# Mutating a nanobody against Buchnera MtnN

The target is 5'-methylthioadenosine/S-adenosylhomocysteine nucleosidase (MtnN) from Buchnera aphidicola subsp. Baizongia pistaciae: MKKEIKKNYRIGIIAALQQEVQILFNKLKNYKINKISNITFYIGNIHNIHVVLAKSGVGKVFSGITCALLLQKYKVKFIINIGSAGSLNKNLKPGSIIIPTNVCYHDVNLTAFGYSIGQIKNCPKTFLSNTLMLKLTEKYLFENKIKYQKKLMISGDIFIDTCEKKSLLKKRFPKAIAVDMEAAAIAHVCYQFNIPILIIKSISDSSDINAADNFKYFINLASKNSSLVTINVLQTLFKNTKNILFDNNNRC

The starting binder is a 122-residue nanobody: EVQLLESGGGEVQPGGSLRLSCAASGFTFSSYYMSWYRQAPGKQREWVSTITSGGSTNYAESVKGRFTISRDNAKNTLYLQMSSLRAEDTAVYYCATHYDLSSGEYYLFDYWGQGTLVTVKP

This is the structural model for those sequences.
């Protein structure tokens, strides 16, 4: 039982773009490639952990479908969403590390029916990142003197590239420090299936008139930073698998 | 200790030129993306230009074609050549670093210089 949990412990890693998955793909050992529709899955090992790496495509629908396939077809036990994000906080430069405590949609408005802005019917106001995975990530970051931010991140099917759009989001979501197009959808799927999620992002732009150009130039830096944090979290998780096996069958 | 020291600011007439320098020390300069930012009186700090560790450059639309960013890795110095200056370019200019976890240096380079004032006379 305990050894089987260790052998069957699969982690799903999702990013939208090739640049965001490439470094992790280069680290995969003994991998297989499987395509379902336009979604590519790379099944292999990083640091002796079974990993299914997926390039989902951009936006809520692509990332939601990809996450559901990871959970149901590949039976992953944890989801890590990685990649880039736009900053909503003037203190976050490109390359900065974000590990959101919670996420919600910014393009959902059911307030006419008594829900909070960004809240889907029959869902919590925000979707939470897993507390144990956050603690493991924070330990790694602290021990390596890596600064990071934890707060709300928001997601929607809009690339934020004007002062007007950015100001509206900051007004509606004053606690949000970053914005992307995938994380809330992935977290929403994880919520429905009771699967823990960790979100690791790095800033690629400031969600302003220069956002598209900054994205082009910083996507490789942001992808590198989010991937390197992820690789080291996987190594930390591998070390802590011994403790999990002693304490409990399949809990994080 | 990490230091970023800007110099080269001053007063200039519209259409004039200035060259800003940023002397860097306390880290492996050649391994990092470097940027210029500016802050006009009463306004938020805004991005001006970036040069990657590999030398690729990018510019804000407001300065494209007029400003040139460069670096001299042997001298640990970042430069901004400003030409065709306009009144709206009046600001304090800041040199800044960006995090890069692959550099082998794990402490945060969330540093700004003290800034150098550029005044374009009306």
């Amino acid at each position: 039982m305990k050894k089987e949990i260790k052998k069957n412990y699969r982690i799903g890693i999702i990013a939208a773009l090739q640049q965001e998955v490439q470094i992790l793909f280069n680290k995969l050992k003994n991998y297989k490639i499987n395509k379902i529709s336009n979604i590519t899955f790379y099944i292999g090992n990083i640091h002796n952990i079974h990993v299914v790496l997926a390039k989902s495509g951009v936006g809520k629908v692509f990332s939601g479908i990809t996450c559901a396939l990871l959970l149901q077809k590949y039976k992953v036990k944890f989801i890590i969403n990685i990649g880039s994000a736009g900053s909503l906080n003037k203190n976050l430069k490109p390359g900065s590390i974000i590990i959101p405590t919670n996420v919600c949609y910014h393009d959902v408005n059911l307030t006419a029916f008594g829900y909070s802005i960004g809240q889907i019917k029959n869902c919590p106001k925000t979707f939470l990142s897993n507390t144990l995975m956050l603690k493991l990530t924070e330990k790694y970051l602290f021990e390596n003197k890596i600064k990071y931010q934890k707060k709300l991140m928001i997601s929607g099917d809009i690339f934020i590239d004007t002062c007007e759009k950015k100001s509206l989001l900051k007004k509606r979501f004053p606690k949000a420090i970053a914005v992307d197009m995938e994380a809330a959808a992935i977290a929403h799927v994880c919520y429905q299936f009771n699967i823990p999620i960790l979100i690791i992002k790095s800033i690629s732009d400031s969600s302003d008139i220069n956002a598209a150009d900054n994205f082009k130039y910083f996507i490789n830096l942001a992808s590198k930073n989010s991937s390197l944090v992820t690789i080291n979290v996987l190594q930390t998780l591998f070390k802590n698998t011994k403790n999990i096996l002693f304490d409990n069958n399949n809990r994080c | 200790e990490v230091q970023l020291l800007e110099s080269g600011g001053g007063e200039v007439q519209p259409g004039g030129s200035l060259r800003l320098s940023c002397a860097a020390s306390g880290f492996t300069f050649s391994s990092y993306y470097m940027s210029w930012y500016r802050q006009a009186p009463g306004k938020q700090r805004e991005w001006v230009s970036t040069i990657t560790s590999g030398g690729s450059t990018n510019y804000a639309e407001s300065v494209k074609g007029r400003f040139t960013i460069s670096r001299d890795n042997a001298k640990n110095t970042l430069y901004l050549q400003m030409s065709s200056l306009r009144a709206e370019d009046t600001a304090v200019y800041y040199c800044a670093t960006h995090y890069d976890l692959s550099s082998g240096e794990y402490y945060l380079f969330d540093y700004w210089g003290q800034g150098t004032l550029v005044t374009v006379k009306p």

The site includes the target's loop residues K93, P94 and I146, and a helical stretch from N210 to V229 that mixes polar groups with Y217, F218 and L221. All structures and binding outcomes here are computed predictions, with no measurement behind them.

Numbering is sequential along each chain and follows no antibody scheme. Every mutation is in the binder, and each trial is compared with the parent sequence, the best design up to that point.

## 1. Y106→T

Y106 in CDR3 rests against target N144 and I146. With Y106→T, predicted binding is preserved, and the parent sequence stays. T106 has no steady contact, but binder Y107 takes up both partners plus target K145, which may compensate.

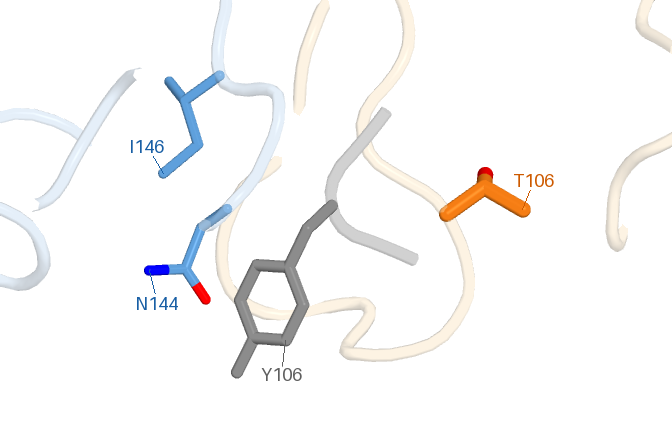
Y106→T beside target N144 and I146, with the old side chain gray, the new one orange and target residues blue. Dashes in these pictures mark polar contacts in a single prediction; only those that persist from model to model count as bonds in the text.

## 2. Y99→L

Y99 in CDR3 touches target I146, and its backbone hydrogen-bonds to target N225. Y99→L is predicted to hurt binding severely and is discarded. The binder can no longer be placed with confidence. Leucine could make the same backbone bond, so the ring may help shape the loop.

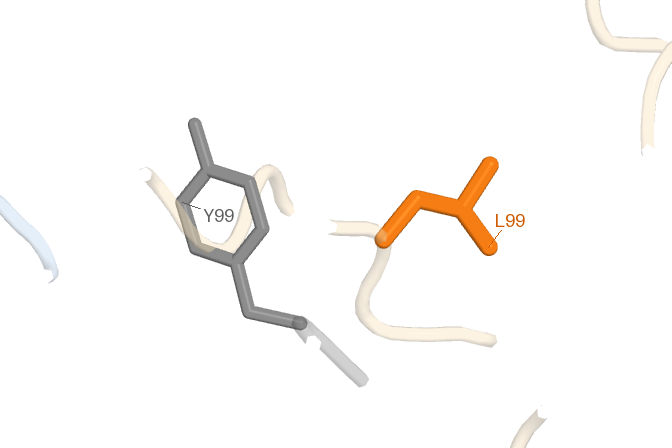
Y99→L, with no target residue near enough to draw.

## 3. L108→H

L108 in CDR3 has no steady target contact. Against the parent sequence, the L108→H variant is predicted to bind better, and it is carried forward. Histidine finds no lasting partner either, so contacts do not explain the gain.

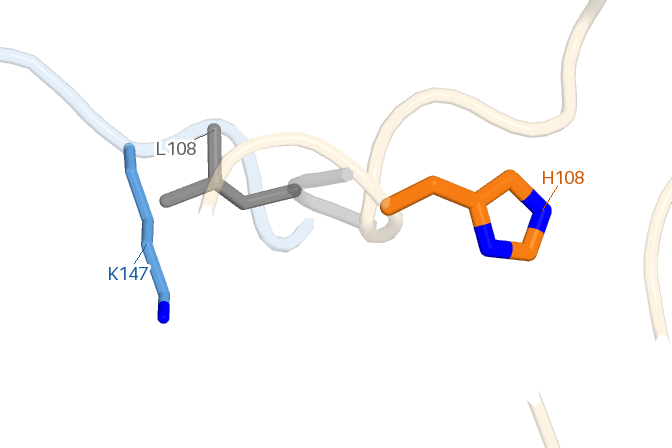
L108→H near target K147.

## 4. D100→W

D100 in CDR3 lies against target L221 and forms a salt bridge with target K224. After D100→W, modelled binding deteriorates sharply, and aspartate stays. No reliable pose emerges. Tryptophan removes the charge and adds much bulk, and either could be responsible.

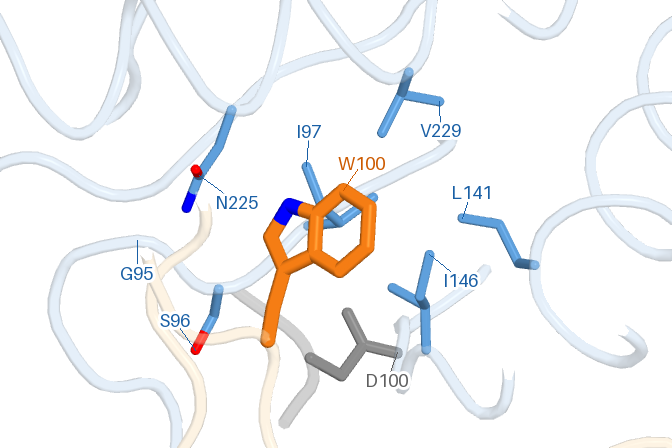
D100→W with target residues including I97, I146, N225 and V229.

## 5. H108→E

H108 has no regular partner on the target. The H108→E variant is a keeper, with slightly better predicted binding. Glutamate reaches target K147, while binder E61 loses a backbone hydrogen bond to target N210. An acid plausibly suits the nearby lysine, although no salt bridge appears.

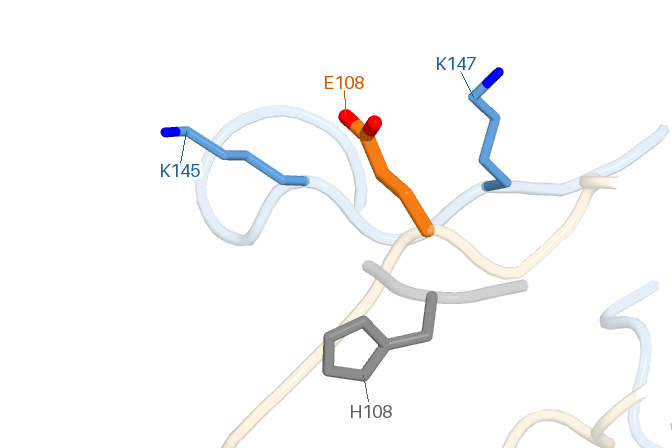
H108→E with target K145 and K147.

## 6. T50→V and E108→D

T50 in CDR2 touches target F218, and E108 touches target K147. According to the prediction, T50→V with E108→D probably does not alter affinity, so the parent sequence is unchanged. Valine meets both target Y217 and F218, and aspartate forms a salt bridge with target K147. Loss of the bridge between binder K64 and target D213 may offset these gains.

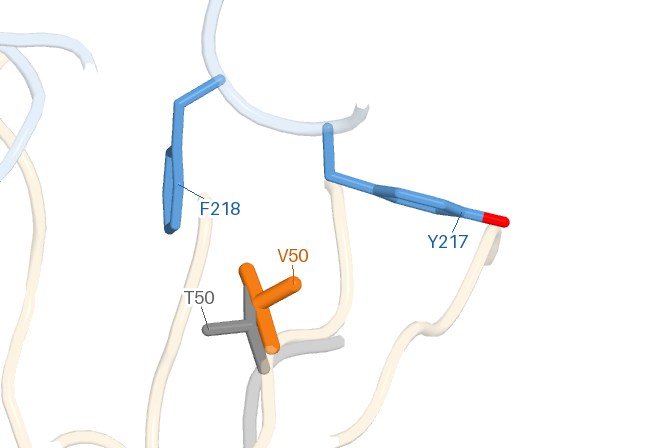
T50→V with target Y217 and F218.

## 7. T50→V, T97→A and F109→Y

T50 sits against target F218, while the backbones of T97 and F109 in CDR3 hydrogen-bond to target K93. In the triple mutant, predicted binding is maintained, and the parent sequence stays.

Those contacts persist. Y109 also touches target S96, K147 and Y148 and hydrogen-bonds to the Y148 backbone, presumably through its new hydroxyl. Binder T57, N58 and K64 lose polar links to target Y217 or D213, so gains on one side may cancel losses on the other.

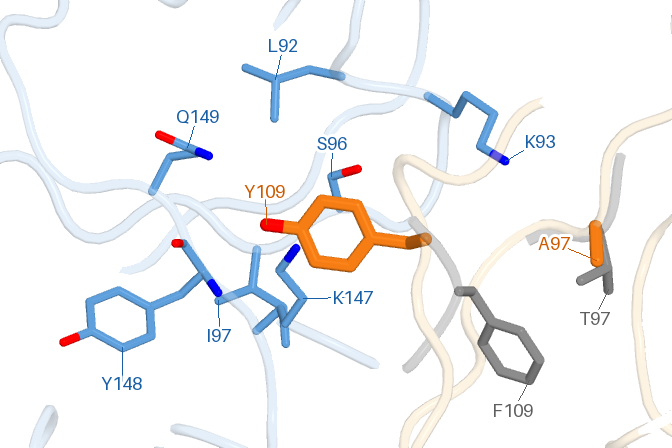
F109→Y and T97→A with target residues including K93, S96, K147 and Y148.

## 8. T50→V, T97→S, E108→D and F109→Y

The old residues contact target F218 (from T50), K93 (from T97 and F109) and K147 (from E108). Together, the four mutations are predicted to help binding, and all enter the parent sequence.

V50 stays on target F218, and both backbone bonds to target K93 survive. Target K147 now forms a salt bridge with binder D108, while binder Y109 leans on it and hydrogen-bonds to its backbone. Binder L101 also reaches target V229. Engaging one lysine in several ways may help, but no mutation can take sole credit: the related sets in trials 6 and 7 are neutral, and T97→S is not tested alone.

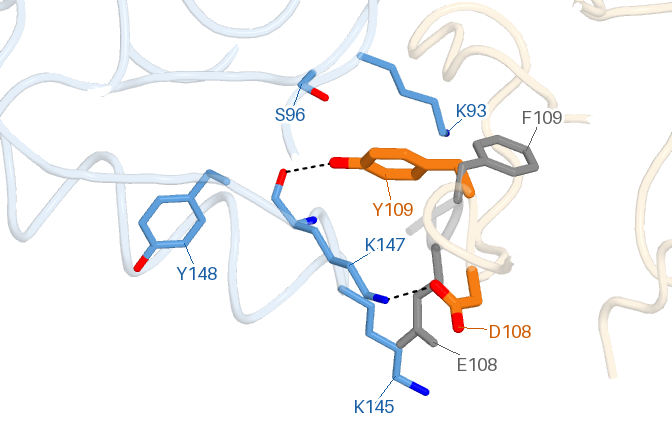
F109→Y and E108→D with target residues including K93, K145 and K147.

## 9. T57→I and Y59→A

In CDR2, T57 only grazes target Y217, as Y59 does target D213. The double variant's computed binding is judged equivalent, and it is not adopted. I57 remains marginal and A59 has no steady contact, suggesting that neither side chain contributes much.

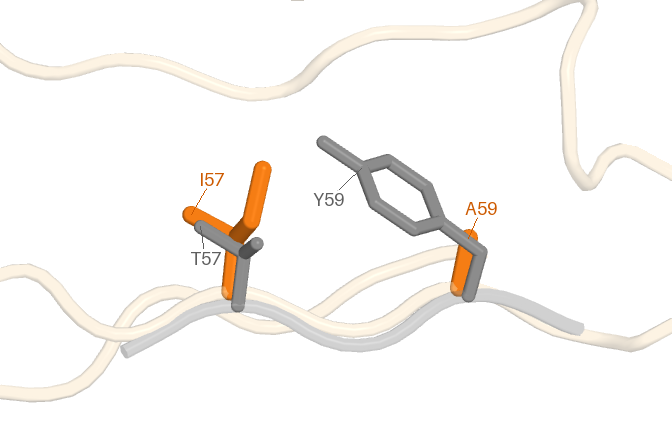
T57→I and Y59→A, with no target residue close enough to show.

## 10. H98→F and S102→D

H98 in CDR3 nestles among target K93, P94 and F218 and hydrogen-bonds to the P94 backbone. Binder S102 touches and hydrogen-bonds to target K224. After both mutations, predicted binding deteriorates greatly, and neither is kept. The resulting pose is uncertain. Phenylalanine cannot supply histidine's hydrogen bond, a plausible cause, though S102→D may share the blame.

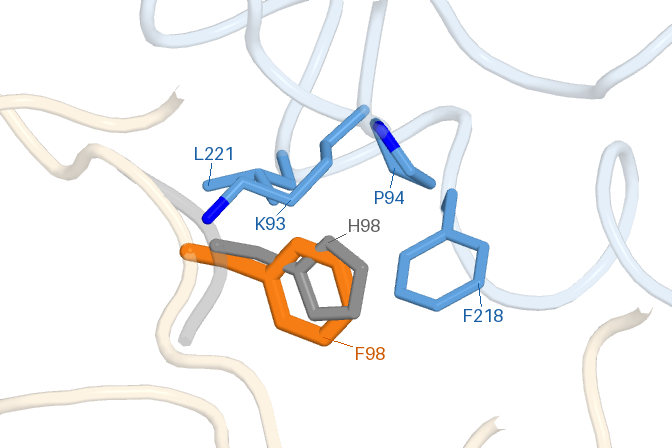
H98→F with target K93, P94, F218 and L221.

## 11. T52→Y, S97→T and Y109→F

T52 in CDR2 makes no steady contact. The S97 and Y109 backbones bond to target K93, and Y109 also engages target K147. This variant is dropped, with far worse predicted binding.

There is no dependable pose to inspect. Tyrosine at 52 may crowd the target helix, and F109 lacks the hydroxyl that likely bonds to the target backbone, but the three mutations cannot be separated.

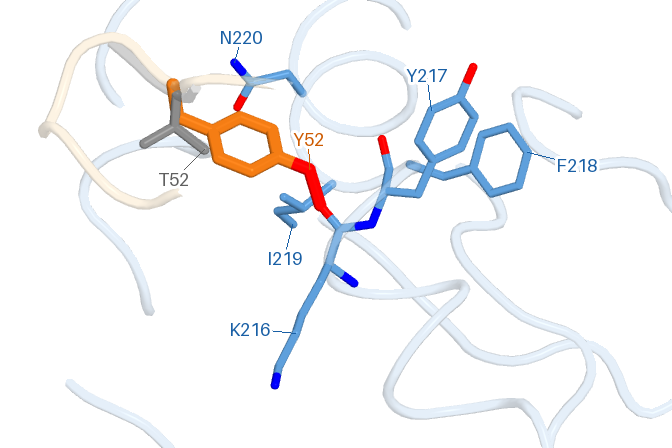
T52→Y with target K216 through N220.

## 12. E105→Y and Y106→T

In CDR3, E105 has no steady partner and Y106 now rests on target K145. By the prediction, the pair probably lowers affinity, so it is set aside.

Y105 finds no lasting contact, while T106 touches target K145 and hydrogen-bonds to its backbone. Binder K64 and S97 lose their bonds to target D213 and K93, respectively. Y106→T is neutral in trial 1, which casts suspicion on E105→Y, although the parent sequence differs.

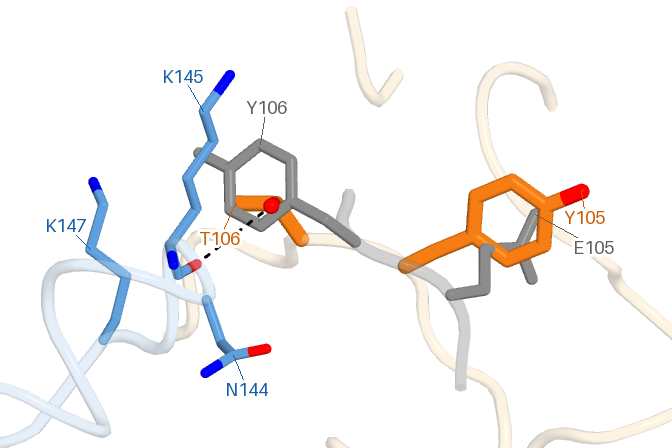
Y106→T and E105→Y with target N144, K145 and K147.

## 13. T52→S and Y106→V

T52 lacks a steady contact, and Y106 lies against target K145. In the double mutant, predicted binding is enhanced, and both mutations are carried forward.

Valine keeps the contact with target K145. Target Y217 gains backbone hydrogen bonds from binder S52 and S56, plus packing from binder Y33 and V50. The smaller serine may let CDR2 settle around this ring, though valine could also contribute.

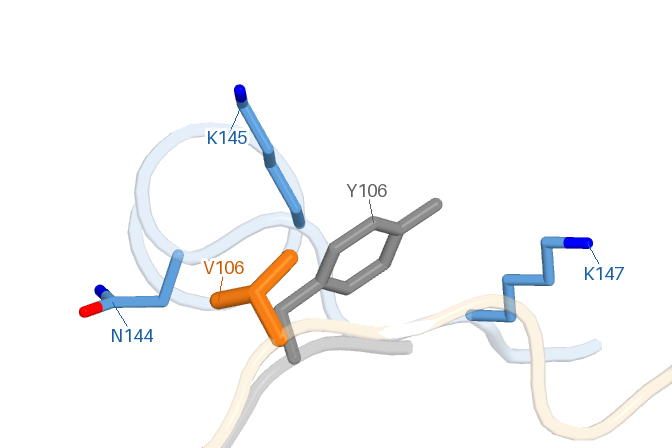
Y106→V with target N144, K145 and K147.

## 14. S53→T and A96→T

S53 in CDR2 has no regular partner, and A96 at the base of CDR3 touches target K93. The pair helps modelled binding slightly and joins the parent sequence. T53 still makes no steady contact, whereas T96 hydrogen-bonds to target K93. Binder D110 loses its salt bridge to that lysine, a trade that may explain why the gain is small.

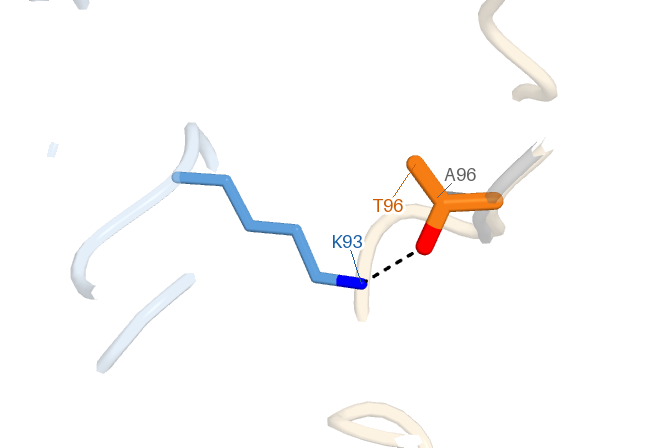
A96→T with target K93.

## 15. Y33→M, S97→Y and D108→Y

Y33 in CDR1 lies on target Y217 and F218, the S97 backbone bonds to target K93, and D108 pairs with target K147. The triple variant's predicted binding is judged worse, and it is rejected.

M33 keeps both aromatic partners and adds target L221, and Y97 keeps the backbone bond. Y108 touches target K147 but cannot form a salt bridge, and binder L101 loses target V229. The missing charge is one possible cause among several.

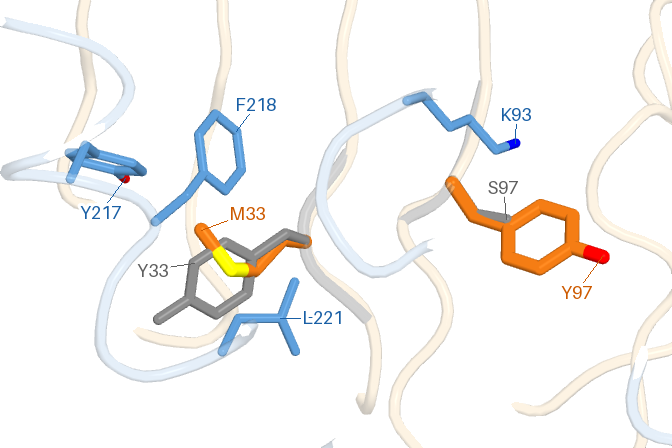
Y33→M and S97→Y with target K93, Y217, F218 and L221.

## 16. V50→R and N58→L

In CDR2, V50 contacts target Y217 and F218, and N58 contacts target Y217. After both mutations, expected binding falls steeply, and the parent sequence stays. No confident arrangement is found. A long, charged arginine may not fit where threonine and valine do, but N58→L could matter too.

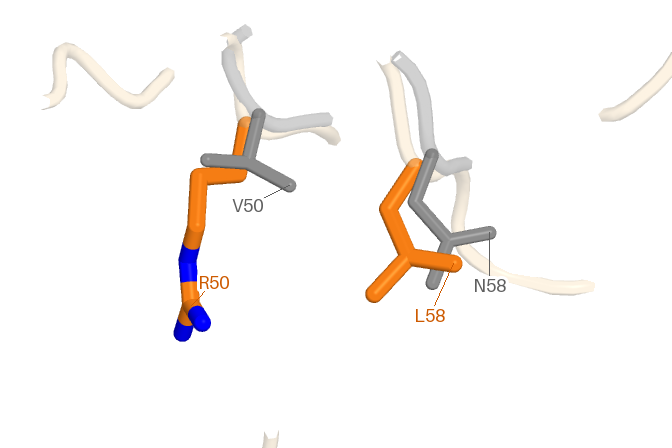
N58→L and V50→R, with no target residue within drawing range.

## 17. T53→S and E105→D

Neither T53 in CDR2 nor E105 in CDR3 steadily touches the target. The variant is dropped, as it is predicted to bind worse. The replacements make no steady contacts either, yet binder D108 loses its salt bridge to target K147 and binder V106 leaves target K145. Direct contacts offer no explanation, so a loop shift may be involved.

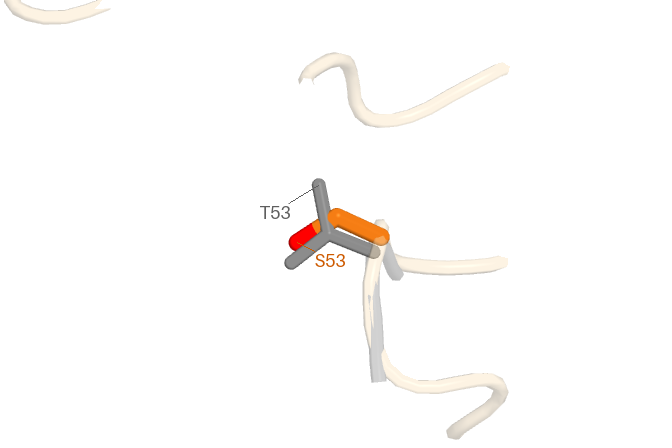
T53→S, with no target residue near enough to draw.

## The final design

The best design comes from trial 14 and is predicted to bind far better than the start. It carries T50→V, T52→S, S53→T, A96→T, T97→S, Y106→V, L108→D and F109→Y.

Final sequence: EVQLLESGGGEVQPGGSLRLSCAASGFTFSSYYMSWYRQAPGKQREWVSVISTGGSTNYAESVKGRFTISRDNAKNTLYLQMSSLRAEDTAVYYCTSHYDLSSGEVYDYDYWGQGTLVTVKP

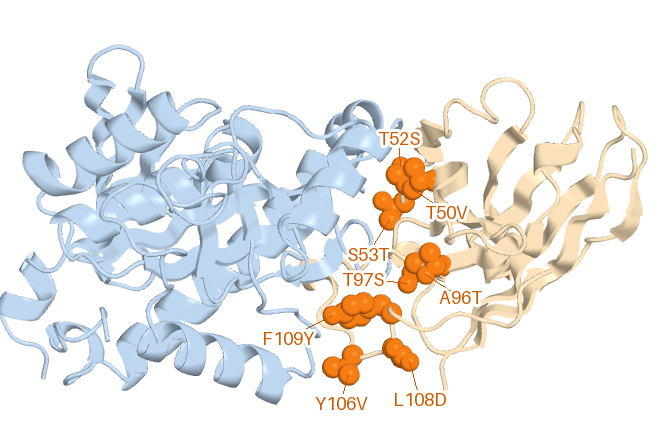
The final complex, with the target pale blue, the binder pale orange and side chains that differ from the start as orange spheres.

## What this target wants

The predictions favor a CDR3 that meets the target's lysines with acids and hydrogen bonds. Binder D100 pairs with target K224, binder D108, Y109 and D110 engage target K147, and binder T96 and the backbones at 97 and 109 hold target K93. They also favor retaining binder H98 against target P94, tyrosine at 99, and hydrophobic L101 among target I146, L228 and V229.

Around target Y217 and F218, the favored binder has Y33 and N58, with compact side chains at 50 and 52. Framework W47 rests on target N210 and N214, and framework K64 pairs with target D213. Binder positions 57, 59 and 106 appear tolerant.

The clearest mutations to avoid are Y99→L and D100→W. Bulky residues at 50 or 52, phenylalanine at 98, and replacements for E105 are also disfavored in the predictions, though only on evidence from combined mutations.